# Fitting a nanobody to a MerR-type protein

The site on this target, an HTH merR-type domain-containing protein from Bradyrhizobium, mixes greasy helical surfaces with loops that offer backbone polar groups and scattered charges. A binder has to cover the first without stripping water from the second and leaving them unpartnered.

The target sequence: MTTKELVAVLARITGLPHATINQYKRRFIEGGRFPCRTGAINPPITTEHVVLLLLALLADVPAKDAVTTAIHYANLCDDQGNKLGEKLTELLDSFKTPTAYAALTYHSRIEVDCGLPRALWSIETADGQHEAIFGIQDKLWADIRVRKSLTISGKCLFDLGMIIHGWPKGV

The starting binder, a 117-residue nanobody: QVQLVESGGGLVQSGDSLRLSCTASGRISSLDSMGWYRQAPGKRRELVADILFGGTRFYADSVKGRFTISRDNTKDTVYLQMNSLKPEDTAVYYCNAYIVKGRGDYWGKGTQVTVSS

This is the structural model for those sequences.
Amino acid sequence: MTTKELVAVLARITGLPHATINQYKRRFIEGGRFPCRTGAINPPITTEHVVLLLLALLADVPAKDAVTTAIHYANLCDDQGNKLGEKLTELLDSFKTPTAYAALTYHSRIEVDCGLPRALWSIETADGQHEAIFGIQDKLWADIRVRKSLTISGKCLFDLGMIIHGWPKGV
Amino acid sequence: QVQLVESGGGLVQSGDSLRLSCTASGRISSLDSMGWYRQAPGKRRELVADILFGGTRFYADSVKGRFTISRDNTKDTVYLQMNSLKPEDTAVYYCNAYIVKGRGDYWGKGTQVTVSS
């Protein structure tokens, strides 16, 4: 999958405007984080590239800040020291050889706080909601009355994982 | 440790039905997900169907409308009803179960399904 193909896939799956996603993609290329076409060579993207673009989109920052913000959010840690970027890469890479872990993605969601360096991964289990919080863990919300967040559904994440690993169209 | 045992595989003709079952045993926490995967010779193992503890189901496009997954949480058993079988469904079928909190991923040894023309 090329960077051009990734922009088209994300636009289709998320419903976000193609032009907006393409603007973010150009910033990653300019910042040396994404491969770009060199004559006849059009290098494929990695799962890490997908995760960075996704995090920038969910943080909903101006395109000029997209690279810096995506890297910051990718390095947010949960209470066990697991990095958000690495966990999302692991999740999407599980679609190389799908297991129940990949199938569980369908039933999850990820909420990214736009004004605070924080993200919430929530998944339904037999014992209720299982939540992992990356970044700010405490209750410093007392002086903040309006918060903006963007949530990607597990259905979108599932479709993305299937598509980037070349599986037939899923659910 | 969780052990998964599949049963119900066999040789059938095109258009026939089979029912697979898989029972989990051992030191069992509640299994969050149970599912069926298949691998034909020379192909990648593919997801066929999955069912959560709460009953929410997923089906691969190739089996949608023909296969039905169900589970009995009191017996830690998952079933796959396979109707209108085709030669393309010939594969080893593997049971899988997952526990989110323990990050436990468990596999059965598989059961052969062969569909002759």

Every structure and outcome here was computed from models of the complex, not measured. Numbering runs sequentially along each chain and follows no antibody scheme. All mutations were in the binder, and the starting design was the first running best.

Candidate 1 combined D to Y at position 32, F to V at 58 and Y to D at 98. In CDR1, D32 had touched target T125 and hydrogen-bonded to the A126 backbone. CDR2's F58 had lain against target F158 and V171, and CDR3's Y98 against A100, Y101 and L104. The binder bearing these mutations was predicted to underperform the running best, and had no reliable pose. Putting a charge on a greasy patch may have hurt, but the three effects could not be separated.

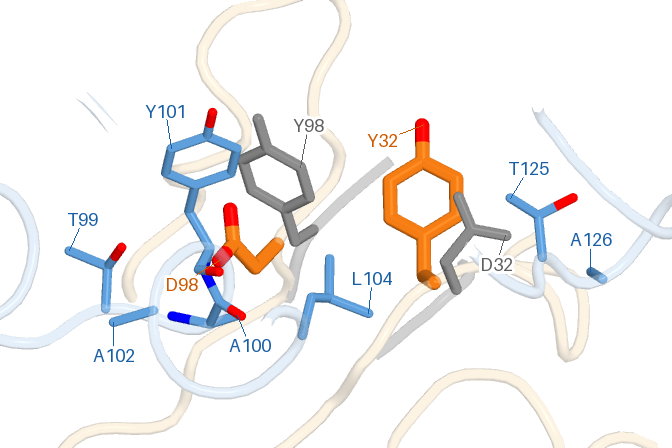
Positions 98 (Y to D) and 32 (D to Y) overlaid on the earlier pose near target Y101, L104 and A126, with old side chains gray, new ones orange and target residues blue. These views use one predicted model apiece and draw its polar contacts as dashes; a bond that most other predictions lack is treated as absent in the text.

Candidate 2 changed D to L at position 32, S to L at 33 and K to Y at 101. D32 had bonded to the target's A126 backbone, S33 had touched L104, and K101 had formed a salt bridge with D127. In simulations, this variant was predicted to bind less favorably than the running best. Its placement was uncertain, perhaps because two polar links were removed at once.

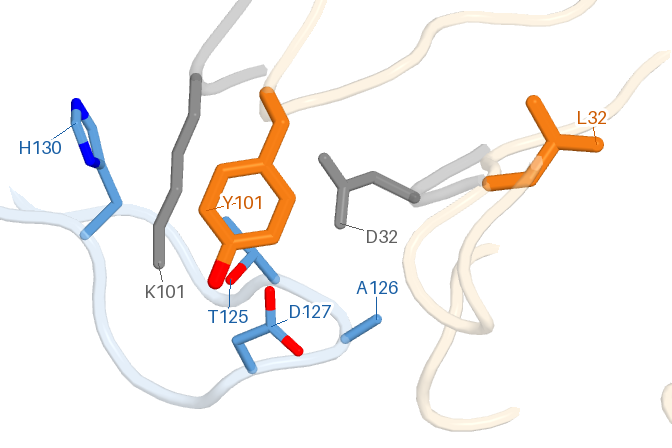
Positions 32 (D to L) and 101 (K to Y), overlaid on the earlier pose near target A126 and D127.

Candidate 3 altered CDR3: Y to L at position 98, V to L at 100 and R to L at 103. Y98 had covered target A100, Y101 and L104, while V100 had met L104, T125 and H130. R103 had paired with target E90, close to the like-charged K87. Together, the mutations were predicted to be detrimental to binding. No dependable pose emerged to show which leucine fitted poorly.

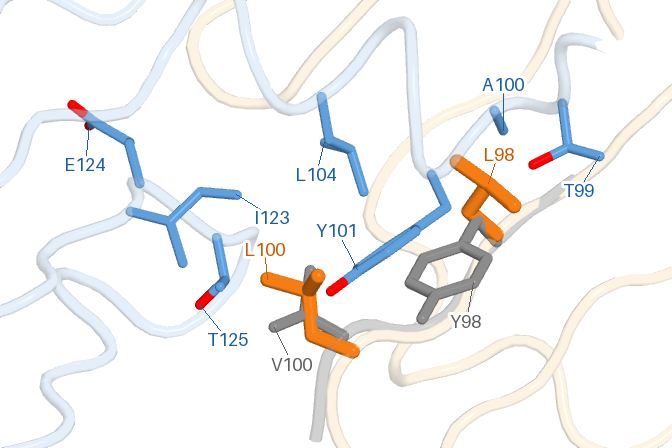
Positions 100 (V to L) and 98 (Y to L), overlaid on the earlier pose near target Y101, L104 and T125.

Candidate 4 tested R to L at position 103 alone, replacing the arginine near target E90 and K87. Relative to the running best, it seemed in the model to disfavor complex formation. The pose was unresolved, but the salt bridge with E90 may have been worth more than relief from K87's repulsion.

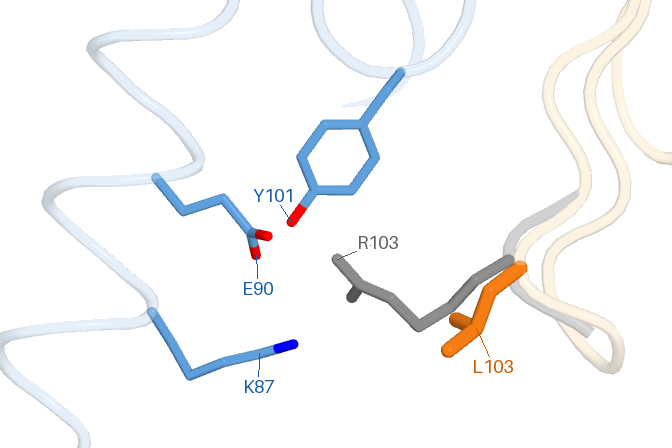
R to L at position 103, overlaid on the earlier pose near target K87 and E90.

Candidate 5 changed F to N at position 53, where the CDR2 ring had rested on target A126. The binder bearing asparagine underperformed the running best in the prediction and could not be placed confidently. A small polar amide probably covers alanine less well than a ring does.

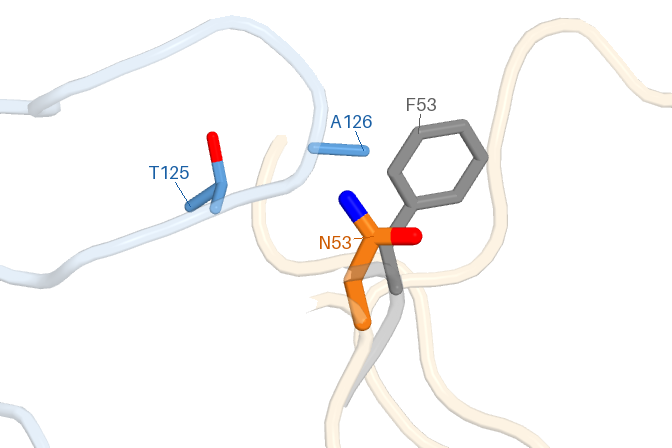
F to N at position 53, near target T125 and A126.

Candidate 6 brought together F to V at position 53, F to Y at 58 and K to D at 101. The old residues had contacted target A126, the F158 and V171 pair, and D127, respectively. Simulations predicted that the variant would bind less favorably than the running best, and gave no trustworthy pose. An acid facing D127 could have been repulsive, though that mutation was not isolated.

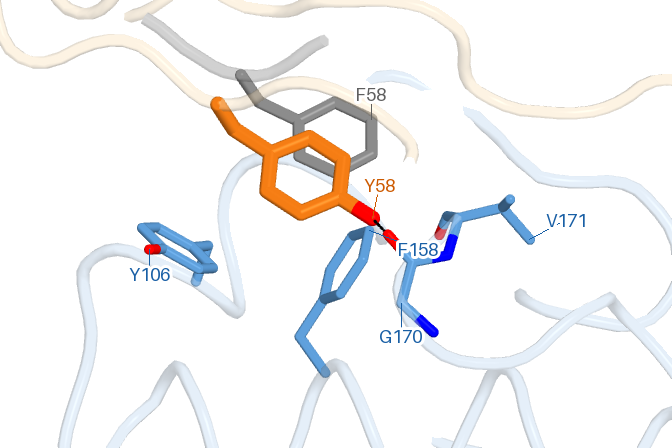
F to Y at position 58, near target Y106, F158 and V171.

Candidate 7 changed S to A at position 33, F to Y at 53 and K to R at 101. The old side chains had engaged target L104, A126 and D127, in that order. Applied to this binder, the set was predicted to be highly beneficial, and it became the running best. Y53 still lay on A126, while neither A33 nor R101 held a steady target contact. These contacts did not explain the gain, and no single mutation could be credited.

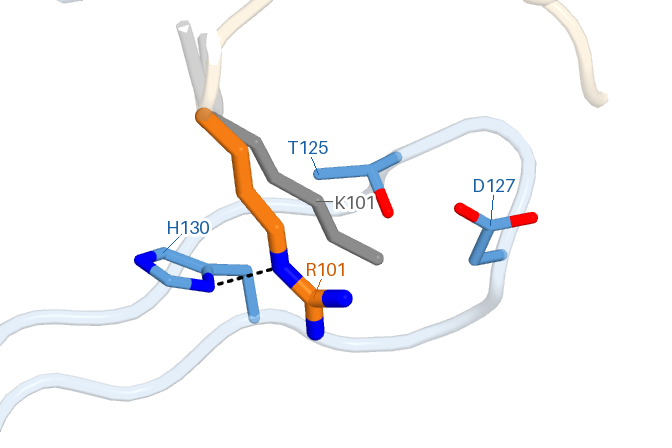
K to R at position 101, near target T125, D127 and H130.

Candidate 8 changed T to I at position 56 in CDR2, where threonine had been hydrogen-bonding to target E124. Relative to the new running best, the mutation seemed to strongly disfavor the modeled complex. I56 packed against target Y106 and H107 in a shifted pose. Binder S30 and F58 gained contacts, but framework residue R44 lost target W167 and its backbone bonds to H165 and G166. The added packing apparently could not repay those losses and the missing hydroxyl.

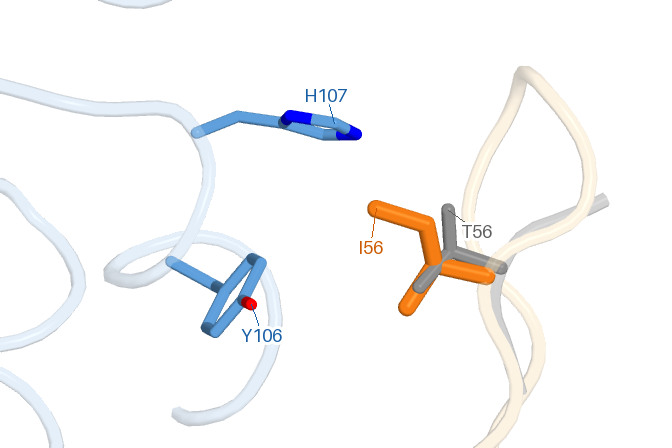
T to I at position 56 near target Y106 and H107, with the old binder overlaid on the new pose.

Candidate 9 tested D to L at position 32 by itself. The aspartate had touched target T125 and bonded to the A126 backbone. The binder bearing leucine was predicted to fall far short of the running best, and lacked a credible pose. Leucine's side chain cannot accept a hydrogen bond, which likely mattered here.

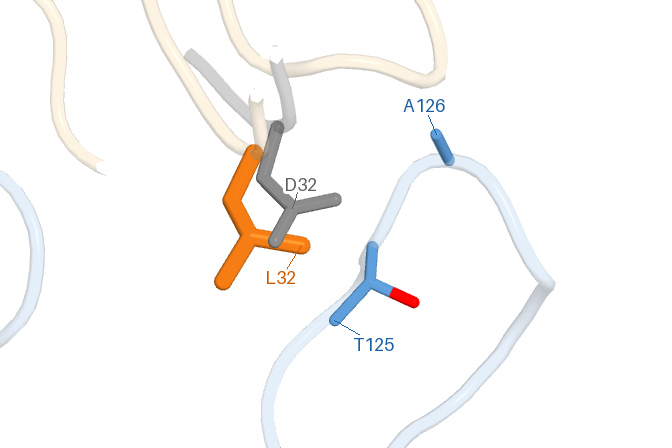
D to L at position 32, overlaid on the earlier pose near target T125 and A126.

Candidate 10 combined R to K at position 57, V to T at 100 and D to G at 105. R57 had grazed target H107, D105 had brushed T99 and A100, and V100 had nestled against I123, T125 and H130. In simulations, the variant was computed to bind far less favorably than the running best. K57 and G105 made no lasting contact, and T100 kept only T125, although binder R101 gained a salt bridge with D127. Thinner packing at position 100 was one possible cause.

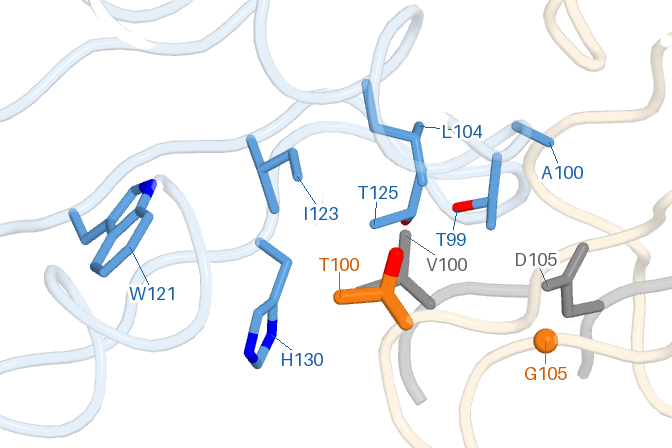
Positions 100 (V to T) and 105 (D to G), near target T99, I123, T125 and H130.

Candidate 11 changed R to F at position 101, which had no persistent target contact in the running best. Applied to this binder, the mutation was predicted to be very detrimental, and the pose became uncertain. Contacts did not account for this, though a positive charge near target D127 may help even without a fixed pairing.

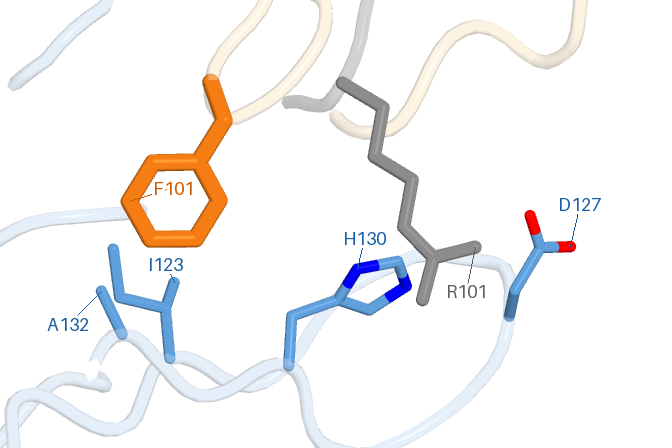
R to F at position 101, near target D127 and H130.

Candidate 12 changed D to L at position 50, V to M at 100 and R to L at 101. CDR2's D50 had touched target A103 and hydrogen-bonded to H107, V100 had met I123, T125 and H130, and R101 had no steady partner. Relative to the running best, the trio was computed to strongly disfavor complex formation. Without a reliable pose, the lost charges and the longer side chain at 100 all remained suspects.

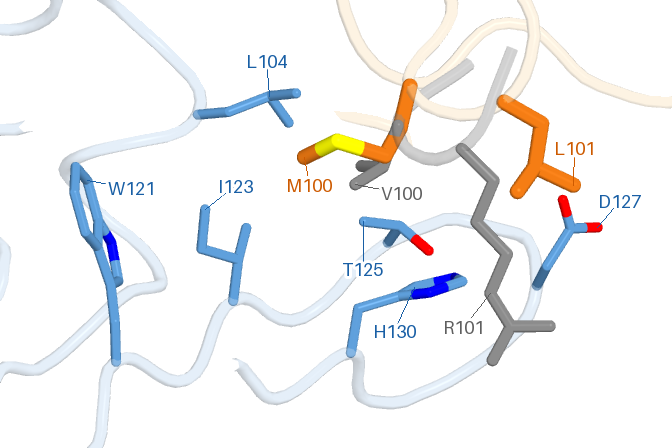
Positions 100 (V to M) and 101 (R to L), near target T125, D127 and H130.

Candidate 13 changed Y to S at position 53, whose ring had covered target A126. The binder bearing serine was predicted to do much worse than the running best, and found no convincing placement. Serine kept a hydroxyl, so the missing ring was the likely problem, as with asparagine earlier.

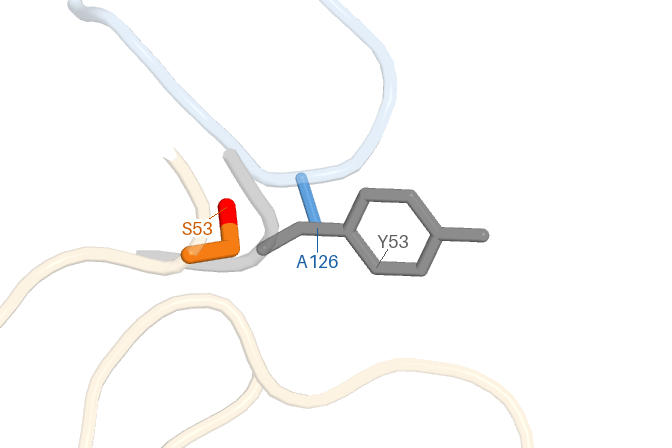
Y to S at position 53, beside target A126.

Candidate 14 combined L to A at position 52, Y to W at 98 and V to T at 100. L52 had leaned on target H107 and E124, Y98 on A100 and L104, and V100 on I123, T125 and H130. From the simulations, this variant was expected to bind far less favorably than the running best. No clear pose emerged, and reshaping three packing residues at once may have spoiled the fit.

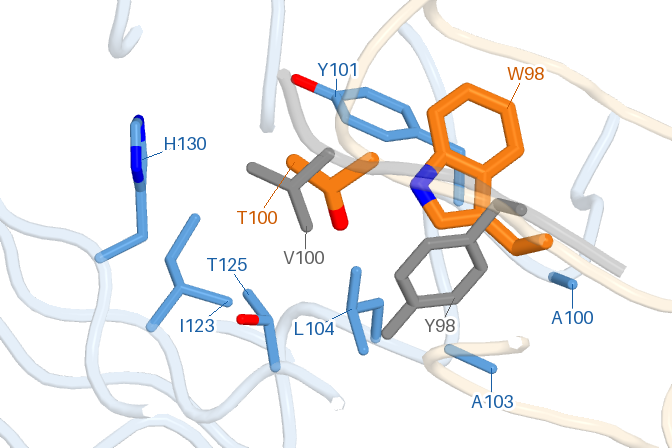
Positions 98 (Y to W) and 100 (V to T), near target A100, L104 and T125.

Candidate 15 changed G to S at position 54, a CDR2 residue that had just skimmed target E124. Applied to this binder, the mutation was predicted to be strongly detrimental. S54 hydrogen-bonded to target H107 as the pose moved, and binder S30, L47 and Y53 picked up contacts. But R44 again lost H165, G166 and W167, suggesting that the new bond came at the expense of the framework's grip.

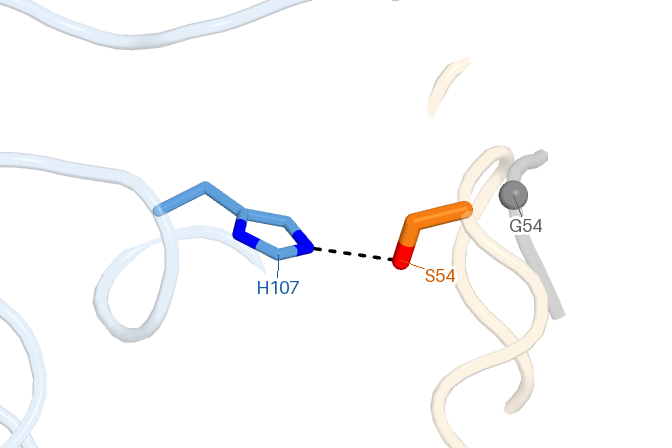
G to S at position 54 near target H107, with the old binder overlaid on the new pose.

Candidate 16 changed F to I at position 58, where the ring had packed against target Y106 and F158. Relative to the running best, the mutation seemed to favor the modeled complex, and it was kept. I58 retained both partners and added A103. As the pose shifted, binder T56 bonded to H107, and R44 traded the G166 backbone for that of K96 while keeping H165 and W167. Binder L47 lost F158 and V100 lost I123. Isoleucine's branched shape may have seated better between the target's helices.

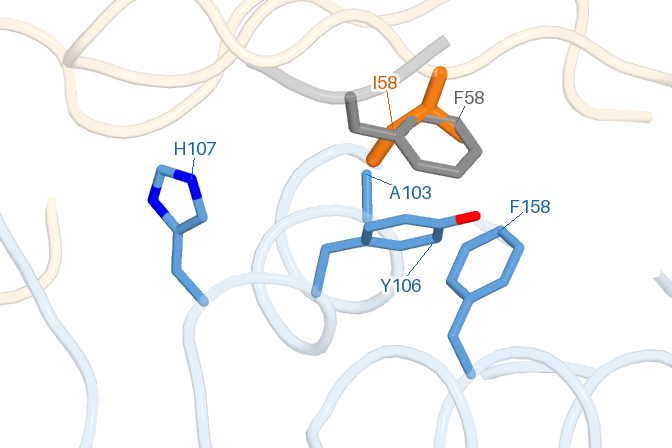
F to I at position 58, near target A103, Y106 and F158.

The best design overall was candidate 16, carrying A33, Y53 and R101 from candidate 7 along with I58. It was predicted to bind far better than the start, with a confidently modeled interface in which A33 touched target A100 and L104, and R101 paired with D127.

Its sequence: QVQLVESGGGLVQSGDSLRLSCTASGRISSLDAMGWYRQAPGKRRELVADILYGGTRIYADSVKGRFTISRDNTKDTVYLQMNSLKPEDTAVYYCNAYIVRGRGDYWGKGTQVTVSS

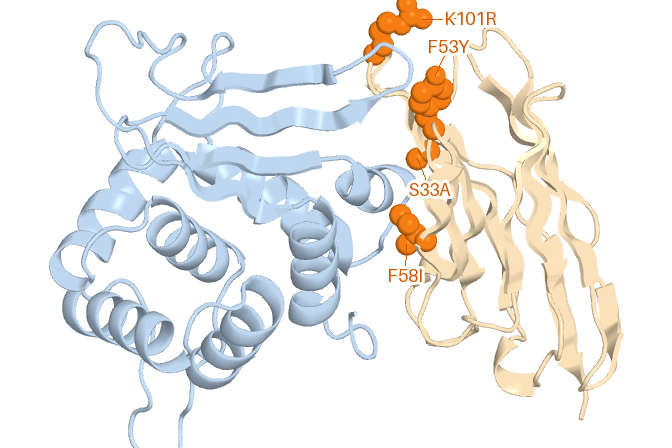
The final complex, with the target pale blue, the binder pale orange and side chains that differ from the start as orange spheres.

For this target, the predictions favor fitted nonpolar packing over its helices: binder Y98 on A100, Y101 and L104, L52 on A103, L104 and H107, and I58 on A103, Y106 and F158. Around target T125 to H130, they favor a hydrogen-bonding aspartate at binder position 32, an aromatic ring at 53 and a positive charge at 101. Valine at 100 also looks worth keeping, though it was only ever replaced alongside other mutations.

The framework matters too in these models. Binder Y37 bonds to the target's T99 and A100 backbone, with N96 from CDR3 joining in, while R44 holds H165 and W167. The predictions argue against swapping the polar residues at 32, 56, 101 or 103 for greasy ones, shrinking the ring at 53, or gaining a CDR2 contact at the cost of R44's hold.